# Fitting a small binder to the oily and charged face of SoxS

This site on the regulatory protein SoxS poses a mixed chemical problem. Its helices expose leucines and phenylalanines alongside arginines, histidines and other polar groups. A binder has to cover the oily surfaces without stranding their polar neighbours away from water.

The target sequence: MAKVALDMQAALERRRRTGEAGTTTSRILARGAGWSVADVICTAGPRDRPFEERHAQHSIAVVLSGSFQYRTTTGGGVMTPGAIMLGNPGQCFECGHAHGEGDHCVAFWFSPDYFERIVADAGVRGRLNFRTPRLPPVRAMAPLVAAAGVGTEVERSEAAWEELGILLLGEAVQSSGDVTRGPRTPPHAEARVSAAVRAIEAMPDAPHTLASLAAASGVSPFHFLRTFRQVAGVTPHQYVLRARLRAAAWQLATPTPVRILDVALDSGFGEASNFDRAFRTEFGVSPRAYRQRFVEP

The starting design, a 74-residue minibinder: MLTKEEIKKKIEELYEKYYKKNLKKLLEETKKLIKDNGYGFYVGFEKDEDGNLKLFVYVYEPYSDDEFDLELEI

Predicted structure:
Amino acid sequence: MAKVALDMQAALERRRRTGEAGTTTSRILARGAGWSVADVICTAGPRDRPFEERHAQHSIAVVLSGSFQYRTTTGGGVMTPGAIMLGNPGQCFECGHAHGEGDHCVAFWFSPDYFERIVADAGVRGRLNFRTPRLPPVRAMAPLVAAAGVGTEVERSEAAWEELGILLLGEAVQSSGDVTRGPRTPPHAEARVSAAVRAIEAMPDAPHTLASLAAASGVSPFHFLRTFRQVAGVTPHQYVLRARLRAAAWQLATPTPVRILDVALDSGFGEASNFDRAFRTEFGVSPRAYRQRFVEP
Amino acid sequence: MLTKEEIKKKIEELYEKYYKKNLKKLLEETKKLIKDNGYGFYVGFEKDEDGNLKLFVYVYEPYSDDEFDLELEI
């Protein structure tokens, strides 16, 4: 089991024992001229009031575990693992945990001068702000999300963290996002999808199907597919695949060797060939090559 | 002249013969087509937001993001 999920759960257990209010704690992972990155764990839950934040810098928060609701002037919705929250300078946003406890993020902050330089270098001159409050948990972002999670447990150089930040920023500024003109999702839809996501994340290898997830949610498969796609930005099938492969990548990121077959089975793949193909599609390298990055010589 | 009950029975027989049998065949052949090509699926009857009954077909490649869905008039 990946330690990323355990860190959030340990913080939640401490809160339960002490009776403290929900809180956010952060640990600086790296910083440089015009940028910084932190490991952020929030223990807020349904009994905590939503809180507001306002920041002077652009921010990118990679969601690793848990979930939360957010609202901003550019929109609102649900943040799920694999999704990326985008914040603009001076923007006020409200975060709440009405549908479950806790979240764990890796958050980047960029000064205005740094942001402008990176955007210009990416060929998107004149862009001052992100166009959307969220990038959904799509496959294209999966390698970056996995790398962020690994970095909370395996030491990374300042240069490696900056490179990840630049890659995330480049994807975020070039993305049209999922800005659509649909109505805001109703609160019961957000609750339903949040519960399904938390169930998938608790056991990614379980045999989740459209039918079983819809039944657990008390709605028809057609309604569930539409609602989940609207709220999460990907279909339930795509989300399950994302969660399984993310868990596999985190399991492979260890200094001691792990067997590829064991990772495949633990991630819900019945055969190593299917796992290898899916993993290559998601991360661009074989599971063996990915693991080799972390094995001590 | 047929009785009310005899007319009801004949209508049910026409429904079975021309509609239900063909719909059953459509379902069977649709599922077979999808299975034979190695895809995952859900096929079922669903009402749309206007209350119209549709055949909902959802097809996905088990180990990639490739998928589609469609609604068919019935």

Every structure here, and every verdict on binding, is computed rather than measured. Residues numbered above 100 belong to the target, and all the others named belong to the binder.

The binder meets SoxS with three strands and a loop. Tyr42, Phe56 and Tyr58 cover a patch formed by Leu210, Pro221, Phe222 and Leu225. The loop runs past His237, while acidic side chains reach toward polar groups nearby.

## Lys47Gln, Glu67Leu and Asp69Glu

The predicted binding outlook for Lys47Gln, Glu67Leu and Asp69Glu is negative, so the starting design stays. On the third strand, Leu67 still touches Thr235 and Gln238 but cannot hydrogen-bond to them as glutamate does. Glu69 keeps the salt bridge to Arg229 but leaves Leu225. Position 47 only grazes Phe222 either way, making the third-strand losses the likelier cause.

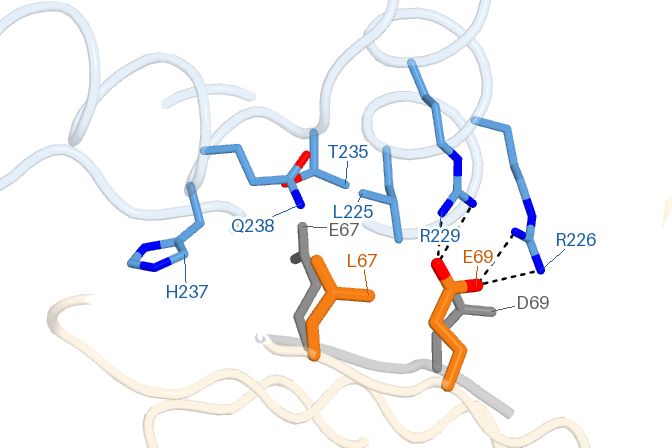
Glu67Leu and Asp69Glu near Leu225, Arg229, Thr235 and Gln238, with old side chains gray, new ones orange and target residues blue. Here and below, any dashes link polar atoms that lie close in one sampled model; the text follows the consensus of the predictions, so the two can differ.

## Tyr63Gln and Ser64Trp

I expect Tyr63Gln with Ser64Trp to weaken binding. In the loop, Gln63 stays against Phe269 and Asn274 but lacks tyrosine's hydrogen bond to Asn274. Trp64 adds contact with Arg277 and Thr281, while Asp65 ends up near Glu282, where like charges may repel.

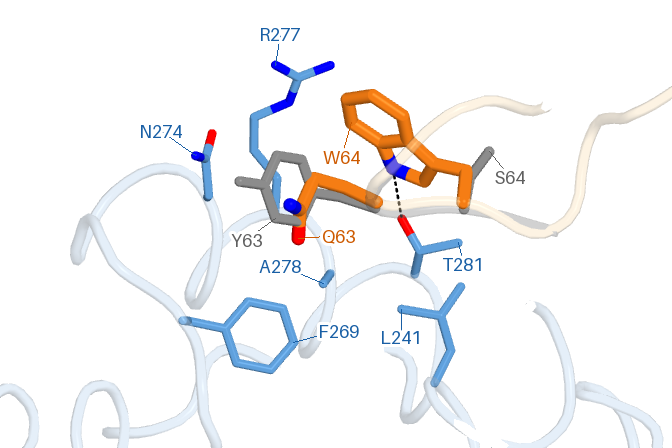
Tyr63Gln and Ser64Trp beside Phe269, Asn274, Arg277 and Thr281.

## Tyr60Gln and Glu67Tyr

Between the best design so far and the Tyr60Gln, Glu67Tyr mutant, the predicted better binder is the former. Gln60, on the second strand, gains a hydrogen bond to His237, and Tyr67 gains one to Arg229. These apparently fail to repay the loss of Glu67's bonds to Thr235 and Gln238.

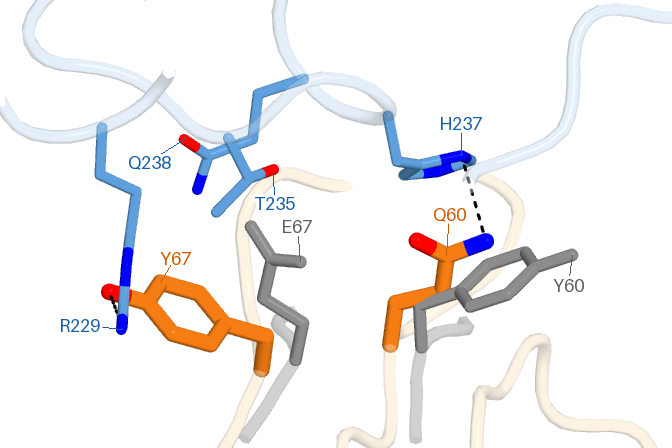
Tyr60Gln and Glu67Tyr with Arg229, Thr235, His237 and Gln238.

## Glu46Gln, Tyr63Phe and Glu67Met

For Glu46Gln, Tyr63Phe and Glu67Met, the computed outlook is strongly negative. On the first strand, Gln46 keeps the hydrogen bond to Ser220 but loses the one to Phe222's backbone. Phe63 has no hydroxyl for Asn274, and Met67 merely brushes Thr235 and Gln238. Each edit removes polar bonding, so the blame may be shared.

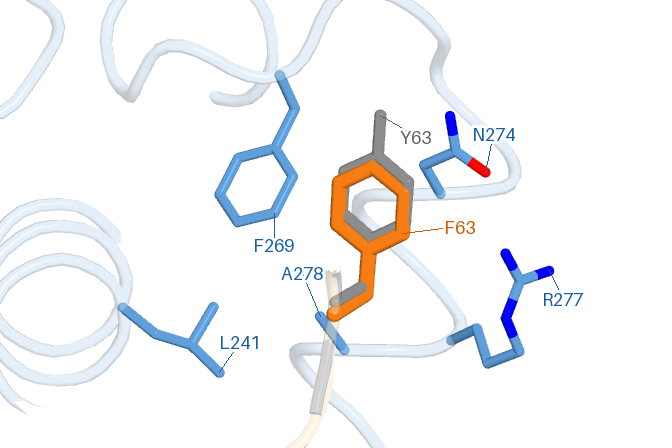
Tyr63Phe beside Phe269 and Asn274.

## Glu46Val, Asp65Leu and Asp69Thr

My prediction is that Glu46Val, Asp65Leu and Asp69Thr weaken binding greatly. They remove the carboxylates that engage Ser220, Arg242 and Arg229, respectively. That loss is a plausible cause, but the mutant cannot be placed reliably on the target, so its contacts are unknown.

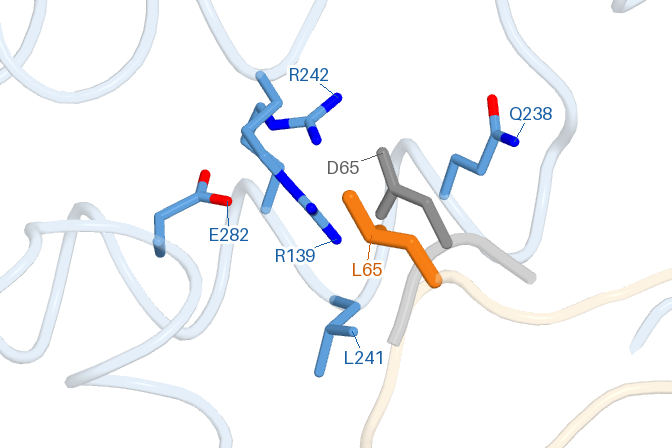
Asp65Leu with Arg139, Gln238 and Arg242.

## Leu27Val and Ser64Asp

Of the best design so far and the Leu27Val, Ser64Asp mutant, the mutant is predicted to bind better, and both edits carry forward. Asp64 keeps serine's backbone hydrogen bond to His237 and adds a salt bridge to Arg139, which Asp65 now pairs with too. Glu67 loses its bond to Gln238. Val27, in the second helix, has no lasting target contact, so the new charge pairing is the likelier explanation.

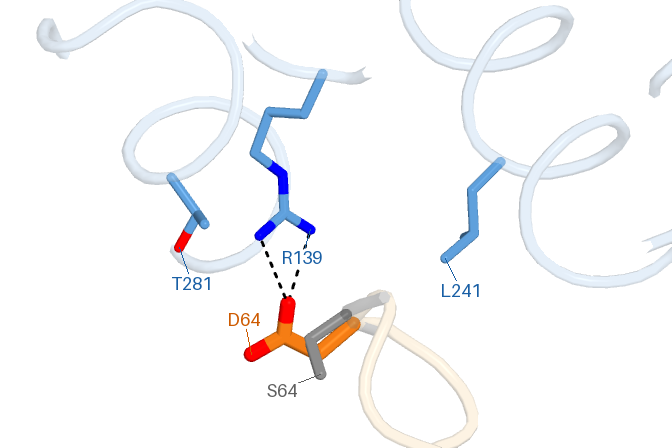
Ser64Asp near Arg139, Leu241 and Thr281.

## Glu49Trp, Phe56Met and Glu67Thr

The modelled outlook for Glu49Trp, Phe56Met and Glu67Thr is sharply negative. Trp49, in a loop, gives up a salt bridge to Arg226. Met56, on the second strand, keeps Phe222 but loses Leu225. The short Thr67 no longer hydrogen-bonds to Thr235. Any of these losses could contribute.

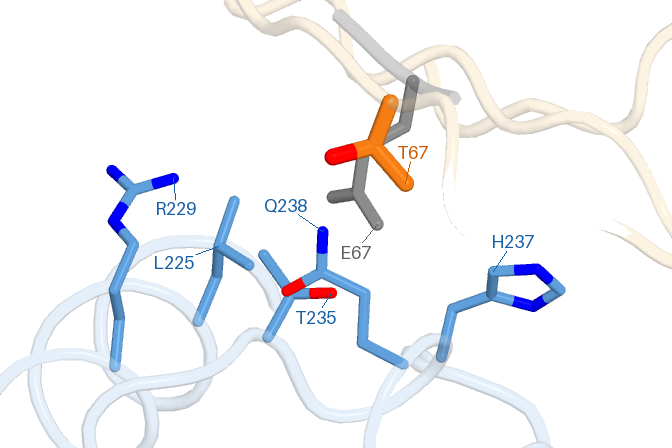
Glu67Thr beside Thr235, His237 and Gln238.

## Lys9Glu and Phe41Gly

I expect Lys9Glu with Phe41Gly to leave binding about the same, and neither is kept. These positions, in the first helix and first strand, make no persistent contact with SoxS before or after.

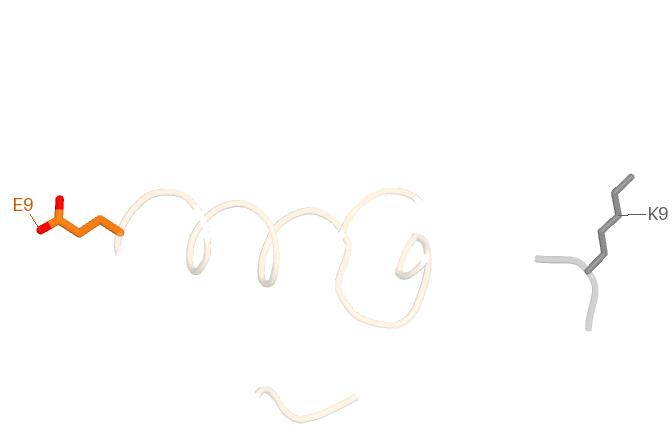
Lys9Glu, with the old binder laid onto the new pose and no target residue close enough to draw.

## Tyr60Leu, Glu61His and Glu67Tyr

Between the best design so far and the Tyr60Leu, Glu61His, Glu67Tyr mutant, the former is predicted to bind far better. Leu60 and the backbone of His61 preserve the contacts with His237. Tyr67 rests against Thr235 without glutamate's hydrogen bond, and Tyr63 leaves Phe269 while bonding to Arg277. Those losses may matter, though they do not clearly explain so large a drop.

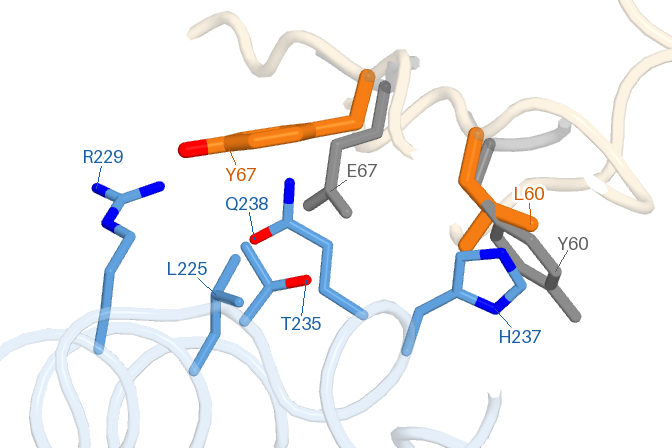
Tyr60Leu and Glu67Tyr near Thr235, His237 and Gln238.

## Tyr63Phe and Glu67Arg

For Tyr63Phe with Glu67Arg, the predicted outlook is strongly negative. Phe63 retains the contacts with Phe269 and Asn274. Arg67 loses the Thr235 hydrogen bond and brings a positive charge close to Arg229, making the charge reversal the main suspect.

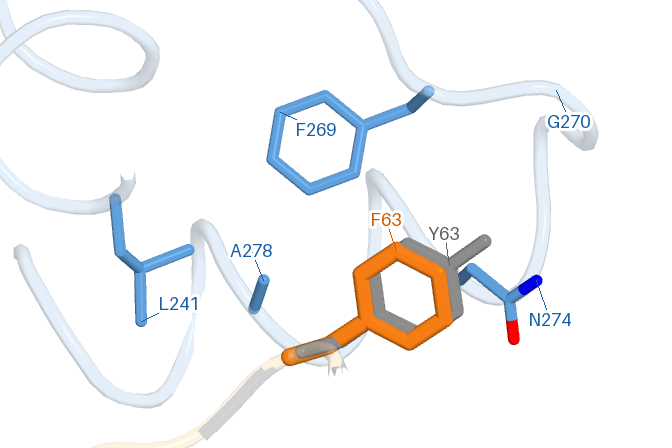
Tyr63Phe with Leu241, Phe269 and Asn274.

## Glu12Lys and Leu53Lys

My prediction is that Glu12Lys with Leu53Lys strengthens binding, and both edits are kept. Neither position, in the first helix and second strand, steadily touches the target before or after. At the interface, Glu49 loses its salt bridge to Arg226, so the contacts do not explain the gain.

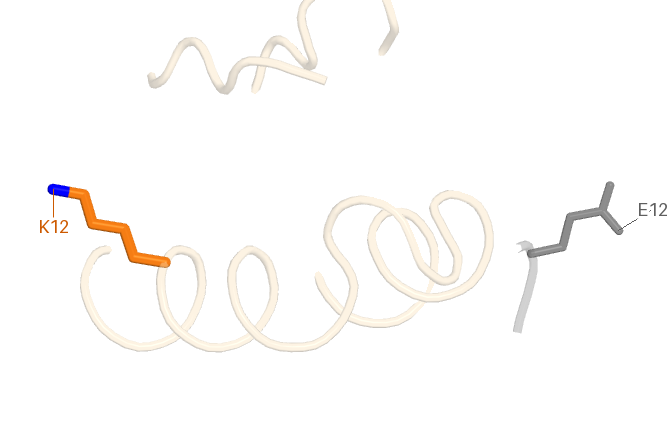
Glu12Lys, with the old binder laid onto the new pose and no target residue within drawing range.

## Lys4Leu, Lys54Ile and Glu71Ala

Of the best design so far and the Lys4Leu, Lys54Ile, Glu71Ala mutant, the mutant is the better predicted binder, and all three edits carry forward. Ala71, on the third strand, gives up a salt bridge to Arg226 and most of its contact with Phe222. On the second strand, Ile54 settles against that ring, which lysine does not steadily reach.

Asp48 also meets Phe222, and Lys47's backbone bonds to His223, while Leu4 in the first helix stays out of the interface. A better fit around Phe222 may explain the gain, though no edit is tested alone.

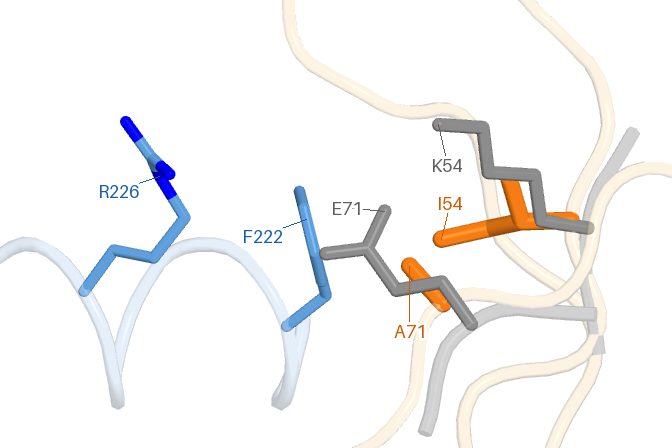
Lys54Ile and Glu71Ala beside Phe222 and Arg226.

## Tyr42Glu, Tyr58Gln and Glu61Thr

The computed outlook for Tyr42Glu, Tyr58Gln and Glu61Thr is neutral, so they are set aside. Glu42 keeps Pro221 and trades Ala211 for Leu210, while Gln58 still lies against Leu210 and Leu225. Aromatic rings seem dispensable at these strand positions. Thr61 preserves the His237 bond, which comes from the backbone.

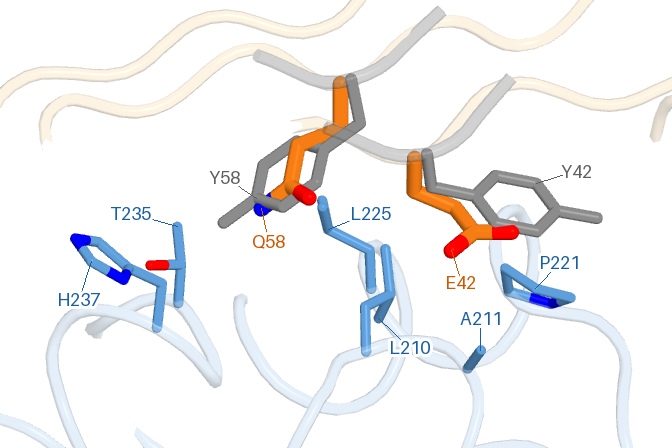
Tyr42Glu and Tyr58Gln near Leu210, Ala211, Pro221 and Leu225.

## Glu49Trp and Glu61Thr

I expect Glu49Trp with Glu61Thr to leave binding essentially unchanged, and neither is adopted. Glu49's salt bridge to Arg226 is back in the best design so far. Tryptophan swaps it for contact with Phe222 and His223, apparently an even trade. Thr61 again keeps the backbone bond to His237.

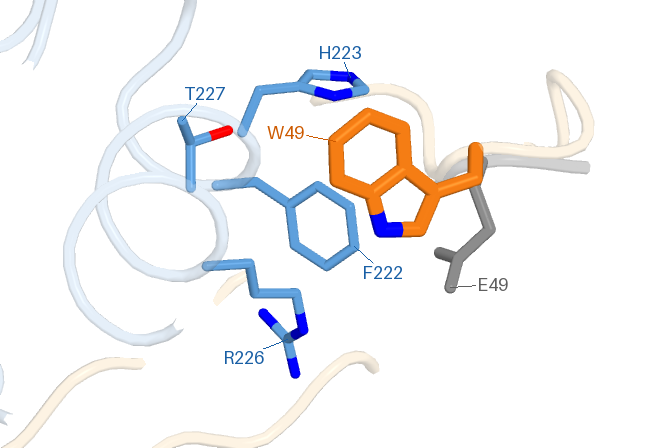
Glu49Trp beside Phe222, His223 and Arg226.

## Glu46Asp and Tyr58Ile

Between the best design so far and the Glu46Asp, Tyr58Ile mutant, neither is predicted to bind better, so the design stands. Unlike glutamine earlier, Asp46 retains the hydrogen bonds to both Ser220 and Phe222's backbone, suggesting that the carboxylate matters more than its reach. Ile58 covers Leu210 and Leu225 as tyrosine does.

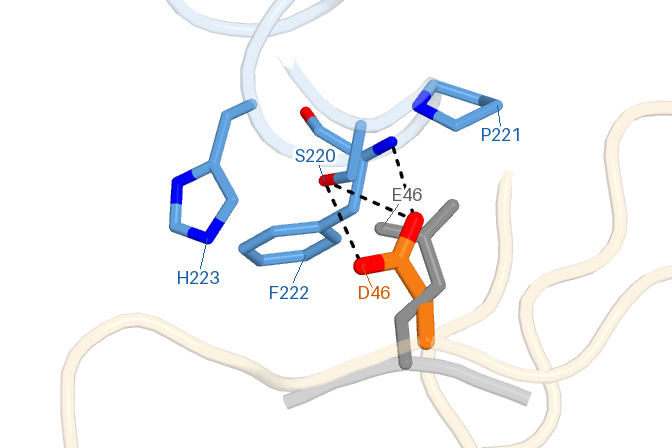
Glu46Asp with Ser220, Pro221 and Phe222.

## Tyr15Phe, Tyr58Leu and Asp69Tyr

For Tyr15Phe, Tyr58Leu and Asp69Tyr, the modelled outlook is neutral, and none is kept. Position 15, in the first helix, has no stable target contact, and Leu58 still meets Leu210 and Leu225. Tyr69 loses the Arg229 salt bridge but keeps Leu225, adding contact with Phe222 and a hydrogen bond to Arg226 that may compensate.

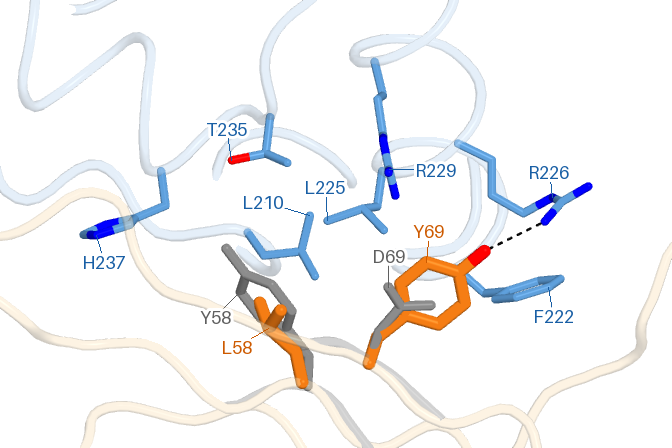
Tyr58Leu and Asp69Tyr near Leu210, Phe222, Leu225, Arg226 and Arg229.

## The resulting design

The best design overall carries Lys4Leu, Glu12Lys, Leu27Val, Leu53Lys, Lys54Ile, Ser64Asp and Glu71Ala. It is predicted to bind far better than the start, with a confidently modelled interface.

Its sequence: MLTLEEIKKKIKELYEKYYKKNLKKLVEETKKLIKDNGYGFYVGFEKDEDGNKILFVYVYEPYDDDEFDLALEI

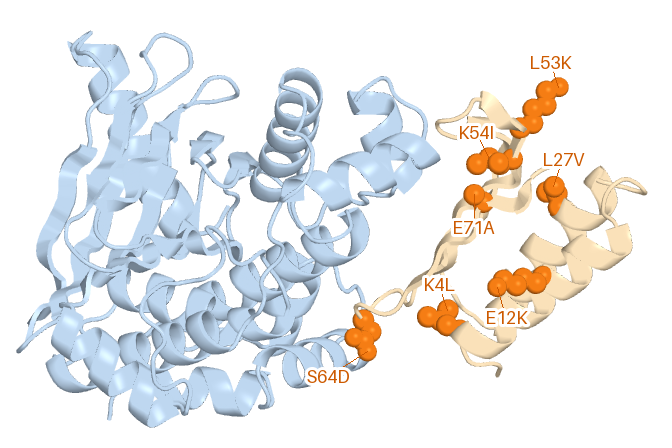
The whole final complex, with the target pale blue, the binder pale orange and side chains that differ from the start as orange spheres.

## What SoxS wants from a binder

The predictions favor well-placed acids: glutamate or aspartate at binder position 46 for Ser220 and the Phe222 backbone, aspartates at 64 and 65 for Arg139 and Arg242, and glutamate at 67 for Thr235. Every mutant that replaces Glu67 fares worse, although each carries other edits too.

They also favor hydrophobic cover around Phe222, supplied by Ile54 and Phe56, with a small residue at 71. Tyrosines at 60 and 63 are the safer choices beside His237 and Phe269, since their replacements appear only in poorer mutants. Binder positions 42, 49, 58, 61 and 69 look more forgiving when contacts are preserved or exchanged.

The predictions argue against stripping the carboxylates from 46 or 67, or placing a positive charge beside Arg229. They also suggest looking beyond the interface, since one gain comes from edits with no steady target contact.